Sequential Replacements in a Two-Helix Interface Against an HxlR-Family Regulator

The target was a transcriptional regulator of the HxlR family from Streptomyces; the sequence used may be one domain of it. Proteins of this family are DNA-binding regulators. The binder was a minibinder of 67 residues. The structures and outcomes below were all computed rather than measured, so whether any design binds in reality is unknown.

Target sequence: MAKGSTMTRGRARDTEVCGVTAAIAVIDGKWKTALLWLLESGPHRPAELRRRLPGLSEKVLTQALREMAEDGLVHREVYDVLPLKTEYSLTDVGRELSELLGPVSDWGHRRLERLSGDRVAP
Starting design: SLSLAEQKAIYKEIYQIQREEVYQQTLRYIDEQGITDPAEQKQLIEDAMVDLAVDYLMGLLELEEAQ

This is the structural model for those sequences.
Amino acid sequence: MAKGSTMTRGRARDTEVCGVTAAIAVIDGKWKTALLWLLESGPHRPAELRRRLPGLSEKVLTQALREMAEDGLVHREVYDVLPLKTEYSLTDVGRELSELLGPVSDWGHRRLERLSGDRVAP
Amino acid sequence: SLSLAEQKAIYKEIYQIQREEVYQQTLRYIDEQGITDPAEQKQLIEDAMVDLAVDYLMGLLELEEAQ
Repeated sequence: MAKGSTMTRGRARDTEVCGVTAAIAVIDGKWKTALLWLLESGPHRPAELRRRLPGLSEKVLTQALREMAEDGLVHREVYDVLPLKTEYSLTDVGRELSELLGPVSDWGHRRLERLSGDRVAP
Repeated sequence: SLSLAEQKAIYKEIYQIQREEVYQQTLRYIDEQGITDPAEQKQLIEDAMVDLAVDYLMGLLELEEAQ
């Protein structure tokens, strides 16, 4: 179990933080796990991410990407080309986390199947 | 001594100018590359304009945090 001595901004002082709790904190919200999965295939432009995630606004995408970059999960590359081009990609840390989420996703899918399968077929 | 609201307004004006500049740069690129497929043209414009919008929104967040 990891011990934290650093207080996050605007929160109560840390006592003892579970490693799982710390990991979950960096993927909180609706979109970050989906963004991690999309970026596994390689760098993406913001418009590409929006096209693959219907309902994701520019504002929400920007906030999610900024938080993920602050947490060291993604890298933003701005190309010196015309027209403007920016890409996001996973860092080594982001890729590690994404891979660790694979078994978690499998567990979640099995749970969803169990909940669906509990209904009595007509 | 500008307020945060005044700084954001100036930043937005700069963004509006940049939108026109990036749009025209993209049209020039399309012409120079001989791209005639309307769907490809639309995607190139959308890609560049969304890139700019995300950069602008990132800048707004950074401006707010610097306060």

Two binder helices formed the starting interface. From helix 1, Q25 and Y29 lay against L82 and P83 in a target loop. Helix 2 supplied most of the contacts. Its acidic residues faced target arginines: E46 and D47 paired with R51, D51 with R45, D55 with R76 and E65 with R66, although E65 also sat near the like-charged E70. D51 additionally touched L84 and T86, and its side chain hydrogen-bonded to the backbone of T86. Between these charges, V50 rested on P46 and A47, V54 on P46 and T62, and L57 on E58 and T62. L52 met L84, while M58 and L61 covered the region around T62, L65, R66 and Y88.

Each candidate below was built on the current lead, meaning the best design so far, and was compared with it. A candidate became the new lead only if it was predicted to be better.

1. The first candidate carried Y11→D, in helix 1 of the binder. Y11 had no steady contact with the target. When the replacement was applied, binding was predicted to strengthen, by a plain margin, and D11 was carried forward. The new aspartate did not touch the target either, so the interface contacts do not explain the gain. An effect on the binder itself, such as a more soluble surface, is possible but was not shown.

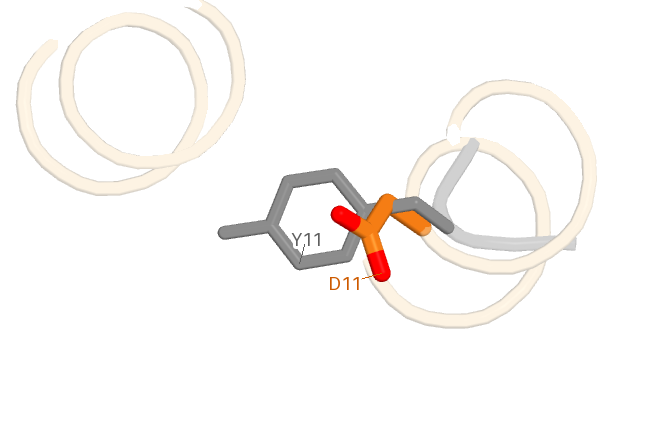
Close-up of Y11→D, with the old side chain in gray and the new one in orange; target residues are blue in these views, but none is close enough to be drawn here. The close-ups each come from a single predicted structure, whose polar contacts are dashed; the discussion ignores those that don't recur across predictions.

2. The next candidate was V22→L, also in helix 1, where V22 made no steady contact with the target. For this variant, predicted affinity relative to the current lead stayed about level, and the replacement was not kept. L22 did reach P83 and L84 in the target loop. The added greasy contact was probably too peripheral to matter much.

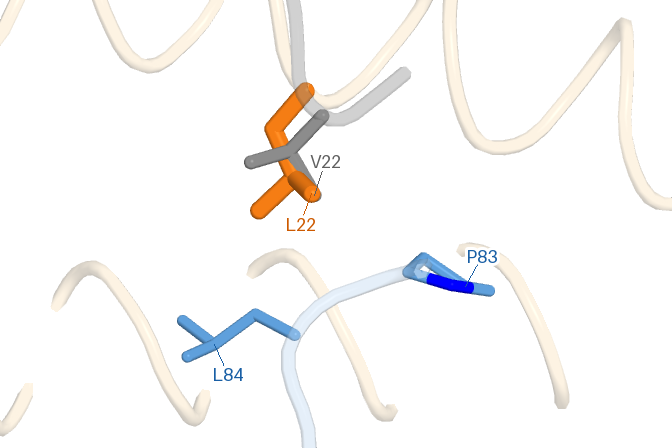
Close-up of V22→L with target residues P83 and L84.

3. The third candidate was D47→Q in helix 2. D47 lay against the target's R45 and formed a salt bridge with R51. As far as binding the target went, the replacement was predicted to be strongly detrimental, and D47 was retained. Q47 still touched R45, and A47 as well, but the salt bridge was gone. Glutamine is close to aspartate in character but carries no charge, so the lost pairing with R51 is the likely reason.

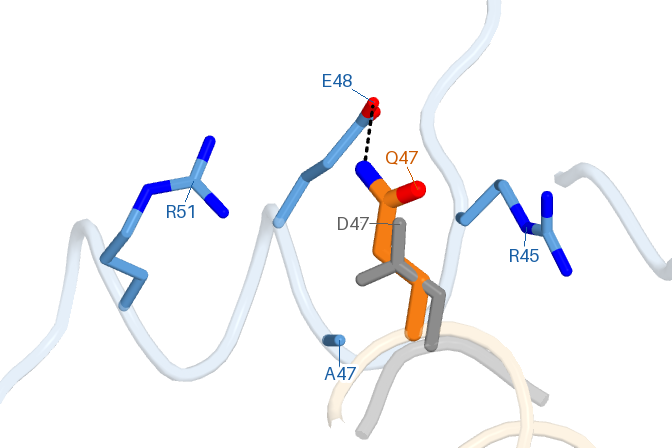
Close-up of D47→Q with target residues R45, A47, E48 and R51.

4. D51→Y came next. In helix 2, D51 paired with the target's R45, touched L84 and T86, and hydrogen-bonded through its side chain to the backbone of T86. The thing to know about this replacement is that it was predicted to weaken the interaction with the target by a large margin; D51 stayed. The variant's placement could not be modelled with confidence, so its new contacts cannot be read. Tyrosine is bulky and lacks the negative charge that had faced R45, which probably counted against it.

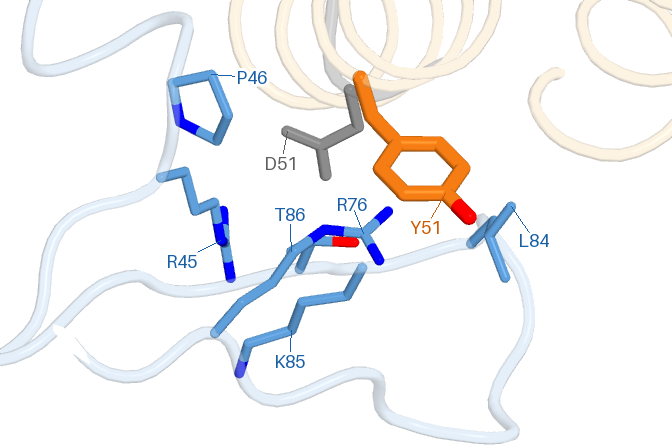
Close-up of D51→Y with target residues R45, P46, R76, L84, K85 and T86.

5. This candidate combined Q25→N/M58→L. Q25, in helix 1, only grazed the target's L82, P83 and L84, whereas M58, in helix 2, rested on T62 and R66. Of the two, the current lead and the double variant, the better predicted binder was the variant, by a wide margin, and both replacements were carried forward. N25 now sat against P83, and L58 kept T62 and R66 while adding R76. The fuller contacts at both sites may have helped, but the pair was tested together and the gain cannot be divided.

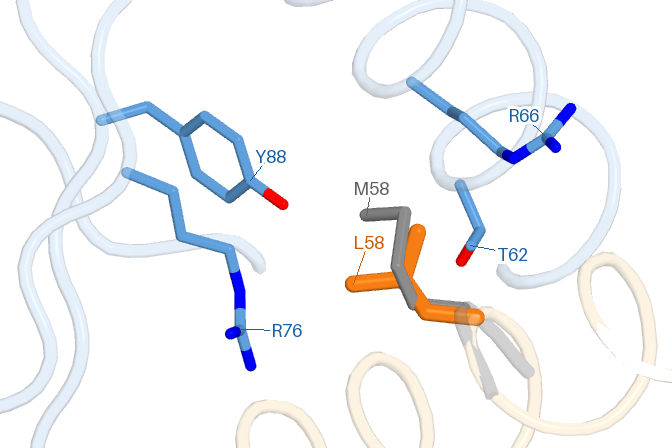
Close-up of M58→L with target residues T62, R66, R76 and Y88.

6. V50→T followed, in the middle of helix 2, where V50 rested on the target's P46 and A47. When it was applied, binding was predicted to persist essentially unchanged, and V50 was kept. T50 still covered P46 and A47 and also touched E58. Threonine is nearly the same size as valine and uncharged, which probably explains why the site tolerated it.

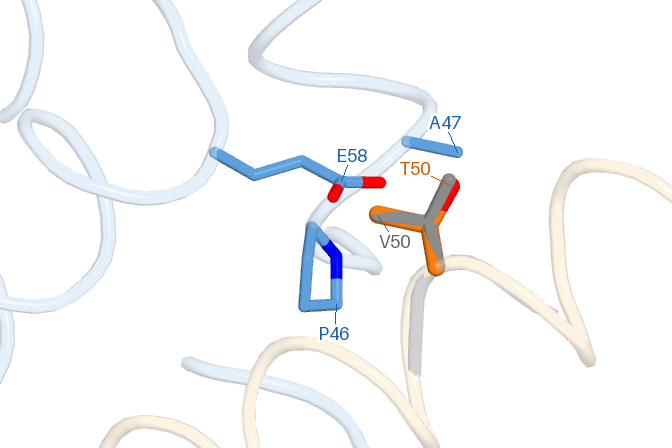
Close-up of V50→T with target residues P46, A47 and E58.

7. The same position was then given a charge, V50→D, replacing the valine that lay on the target's P46 and A47. For this variant, predicted affinity relative to the current lead fell sharply, and it was dropped. D50 gained a salt bridge with R50 and kept A47, but it lost P46 and came close to the like-charged E58. Repulsion from E58 and the poorer greasy contact probably outweighed the new pairing.

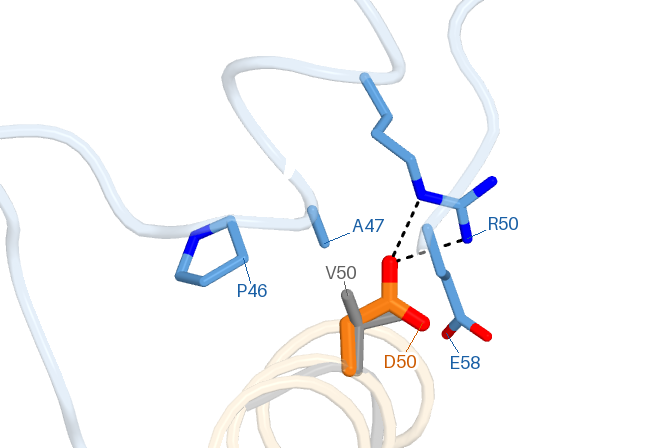
Close-up of V50→D with target residues P46, A47, R50 and E58.

8. L57→E replaced a helix 2 leucine that lay against the target's E58 and T62. As far as binding the target went, this was predicted to be strongly detrimental, and L57 was retained. E57 touched K59 and T62 instead. Although a lysine was within reach, no salt bridge was modelled, so the likely cost was a greasy side chain exchanged for a charged one without a compensating pair.

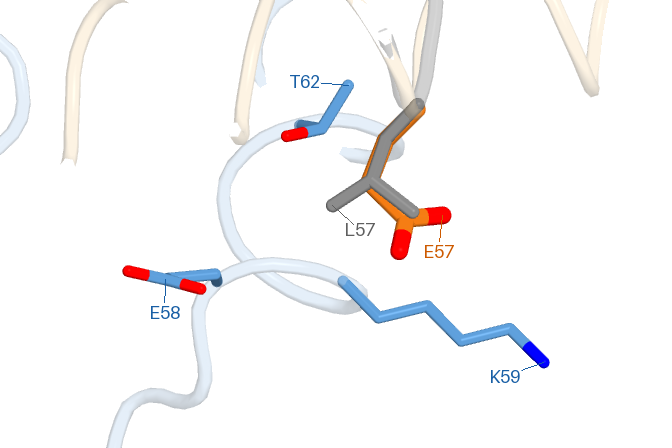
Close-up of L57→E with target residues E58, K59 and T62.

9. The next candidate joined A53→E/D55→W, both in helix 2. A53 only grazed the target's E58, while D55 formed a salt bridge with R76. The thing to know about the pair is that it was predicted to weaken the interaction with the target by a large margin, so neither was kept. E53 sat against the like-charged E58, and W55 covered R76 and V78 without the salt bridge. Either change could plausibly have done harm, and their shares cannot be separated.

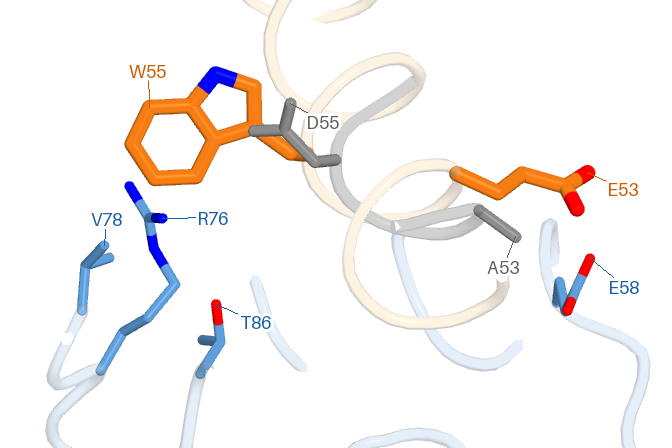
Close-up of A53→E/D55→W with target residues E58, R76, V78 and T86.

10. V50→D/D55→E was tried next, in helix 2. V50 rested on the target's P46 and A47, and D55 was paired with R76. Of the two, the current lead and this variant, the better predicted binder was the current lead, by a wide margin. D50 again paired with R50 while lying near E58, and E55 merely brushed R76 and L84. V50→D alone had already been predicted to do severe damage, so the separate effect of D55→E remains unknown.

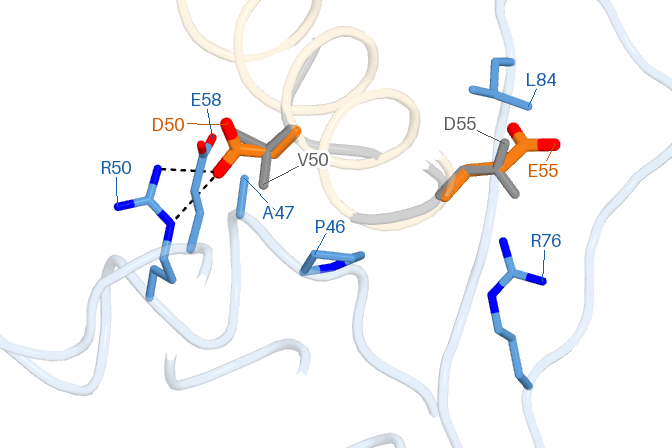
Close-up of V50→D/D55→E with target residues P46, A47, R50, E58, R76 and L84.

11. K12→Y/V50→F paired a helix 1 residue that had no steady target contact, K12, with V50, which lay on the target's P46 and A47. When both were applied, binding was predicted to weaken greatly, and the lead was unchanged. Y12 also stayed clear of the target. F50 touched P46, A47, R50, E58 and the target's L61, yet the salt bridge between the binder's E46 and R51 was lost. The bulky ring may have disturbed its surroundings, though K12→Y was not tested alone.

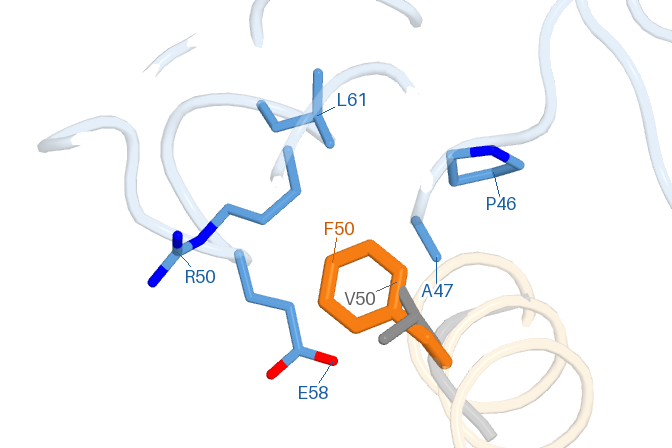
Close-up of V50→F with target residues P46, A47, R50, E58 and L61.

12. Y29→S removed a helix 1 aromatic that lay against the target's P83. For this variant, predicted affinity relative to the current lead stayed about level, and Y29 was kept. S29 made no steady contact with the target. Elsewhere, the binder's V22 moved onto P83 and D55 onto L84, while L52 lost L84. These shifts may have offset the missing ring.

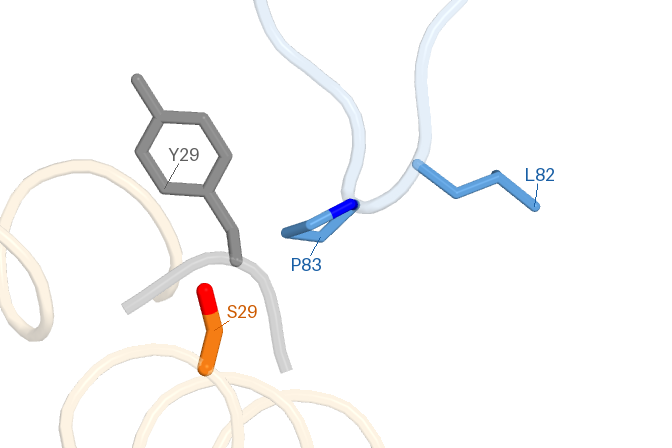
Close-up of Y29→S with target residues L82 and P83.

13. D55→T replaced the helix 2 aspartate that formed a salt bridge with the target's R76. As far as binding the target went, this was predicted to be beneficial, by a plain margin, and T55 was carried forward. It hydrogen-bonded to R76 in place of the salt bridge. A small polar side chain evidently kept a link to the arginine, but the contacts alone do not show why it should surpass the charged one.

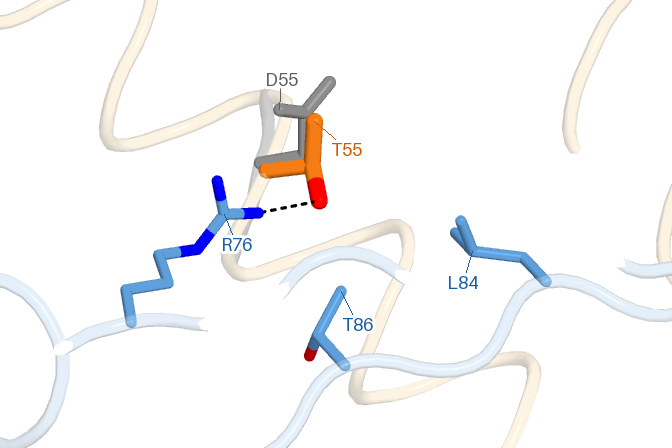
Close-up of D55→T with target residues R76, L84 and T86.

14. V54→R altered a helix 2 valine that lay against the target's P46 and T62. The thing to know about this replacement is that it was predicted to weaken the interaction with the target by a large margin, and V54 stayed. No reliable placement was obtained for the variant, so its contacts are unknown. A long, charged side chain was probably a poor substitute for a small greasy one there.

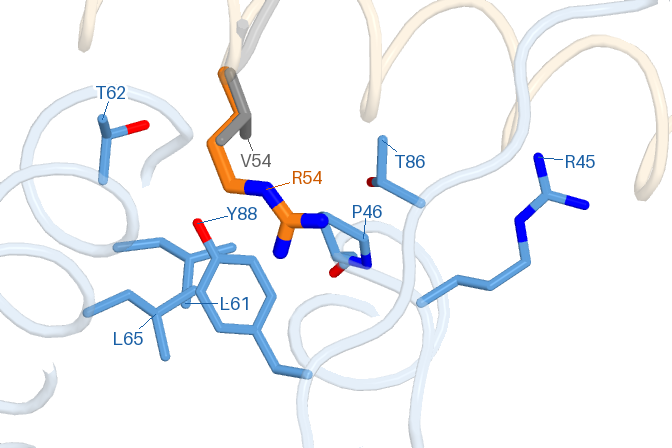
Close-up of V54→R, with the variant laid onto the earlier design's pose and target residues R45, P46, L61, T62, L65, T86 and Y88.

15. E46→D shortened a helix 2 acid that formed a salt bridge with the target's R51. Of the two, the current lead and this variant, the better predicted binder was neither, and E46 was kept. D46 retained the salt bridge with R51. The preserved negative charge probably accounts for the level result.

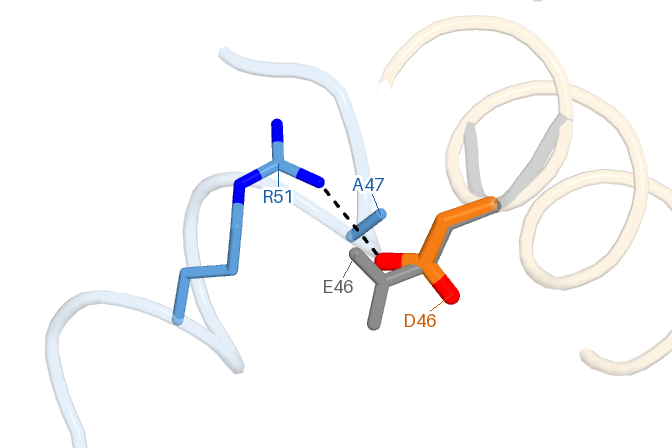
Close-up of E46→D with target residues A47 and R51.

16. V22→P/D47→P placed a proline in each helix. V22 only skimmed the target's P83, whereas D47 touched R45 and formed a salt bridge with R51. When both were applied, binding was predicted to weaken greatly, and neither was kept. The variant's pose was not trustworthy enough to read contacts from. Proline commonly disrupts helices, and the charge at position 47 was also lost; the two replacements cannot be judged separately.

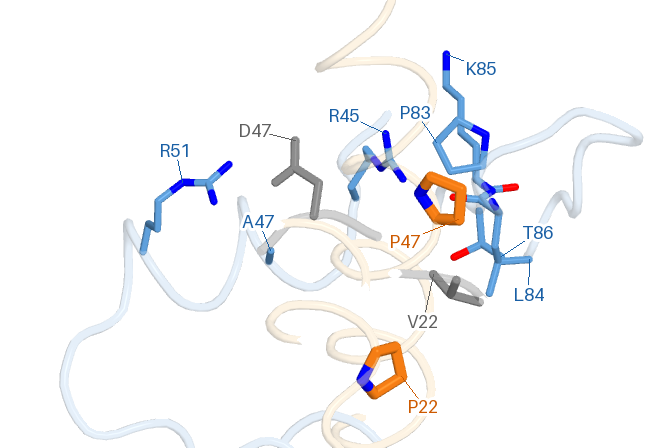
Close-up of V22→P/D47→P, with the variant laid onto the earlier design's pose and target residues R45, A47, R51, P83, L84, K85 and T86.

17. V50→H returned to the helix 2 valine on the target's P46 and A47. For this variant, predicted affinity relative to the current lead fell, by a plain rather than a large margin, and V50 remained. H50 touched A47, R50 and E58 and hydrogen-bonded to R50, but P46 was lost, as was contact between the binder's V54 and T62. The larger, more polar ring probably suited this greasy patch less well.

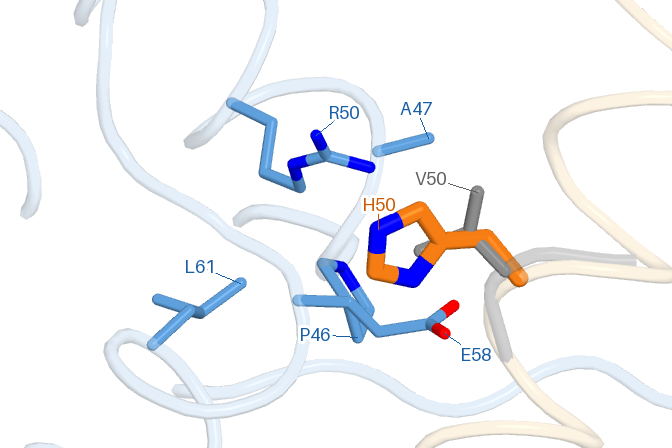
Close-up of V50→H with target residues P46, A47, R50, E58 and L61.

18. D51→N/A53→G changed two helix 2 residues. D51 paired with the target's R45, touched L84, K85 and T86, and hydrogen-bonded to T86, including its backbone; A53 barely met E58. As far as binding the target went, the pair was predicted to be strongly detrimental and was dropped. N51 kept only a hydrogen bond to T86, and G53 still barely met E58. Loss of the charge facing R45 is a likely cause, but glycine can loosen a helix and may have contributed.

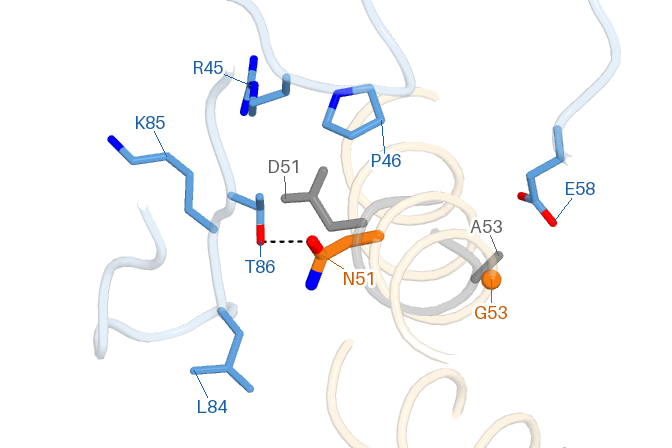
Close-up of D51→N/A53→G with target residues R45, P46, E58, L84, K85 and T86.

19. N25→Q/Q43→T restored the original helix 1 glutamine and altered a helix 2 residue. N25 lay against the target's P83, and Q43 against R51. The thing to know about the pair is that it was predicted to leave the interaction with the target about as it was, so the lead stood. Q25 touched L82 and P83, while T43 hardly reached R51. Both sites probably lie where modest polar changes cost little, although opposing effects could have cancelled.

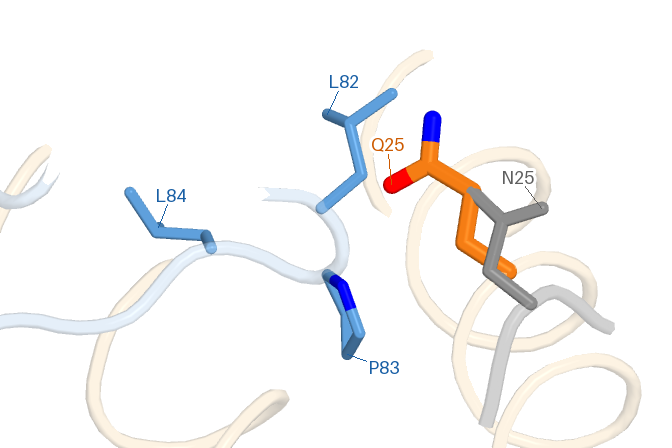
Close-up of N25→Q with target residues L82, P83 and L84.

The overall best design was therefore the lead established by D55→T. It carried Y11→D, Q25→N, D55→T and M58→L, and was predicted to bind far better than the starting design.

Final design: SLSLAEQKAIDKEIYQIQREEVYQNTLRYIDEQGITDPAEQKQLIEDAMVDLAVTYLLGLLELEEAQ

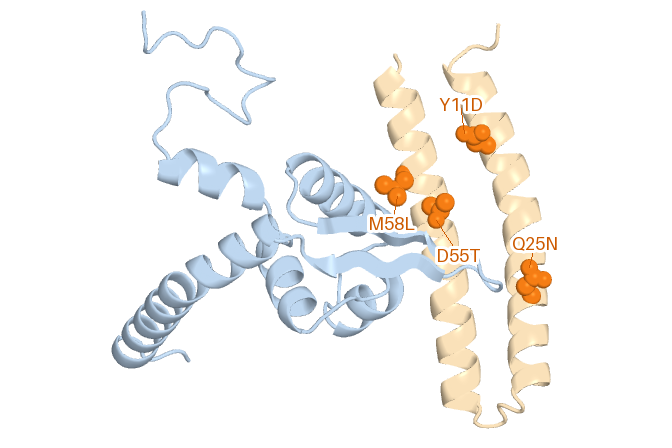
The whole final complex, with the target in pale blue, the binder in pale orange and the side chains that differ from the start shown as orange spheres.

What the predictions favor for this target is a helix that sets acids against its arginines and small or greasy side chains between them. At position 47 they favor aspartate, facing R45 and R51: uncharged glutamine was costly even alone. At position 51 they favor aspartate again, facing R45 and T86, since tyrosine failed alone and asparagine failed alongside A53→G. Position 46 accepted either acid opposite R51.

Position 50, over P46 and A47, favored a small, uncharged side chain. Valine and threonine were level, histidine was worse, and aspartate was much worse; phenylalanine also fared badly, though in company with K12→Y. Positions 54 and 57 favored their greasy residues, valine and leucine, over the charged ones tried. Leucine at 58 belonged to a strongly favored pair, but its own share is unproven.

At position 55, threonine's hydrogen bond to R76 was preferred to aspartate's salt bridge, so a charge pair is not always the best answer to an arginine. The helix 1 contacts with the loop around P83 appeared more forgiving, as the results at 22, 25 and 29 suggest, proline aside. The predictions advise against acids near E58, lost charge opposite R45 and R51, and proline within the helices. The gain from D11, away from the interface, is a reminder that contacts do not explain everything.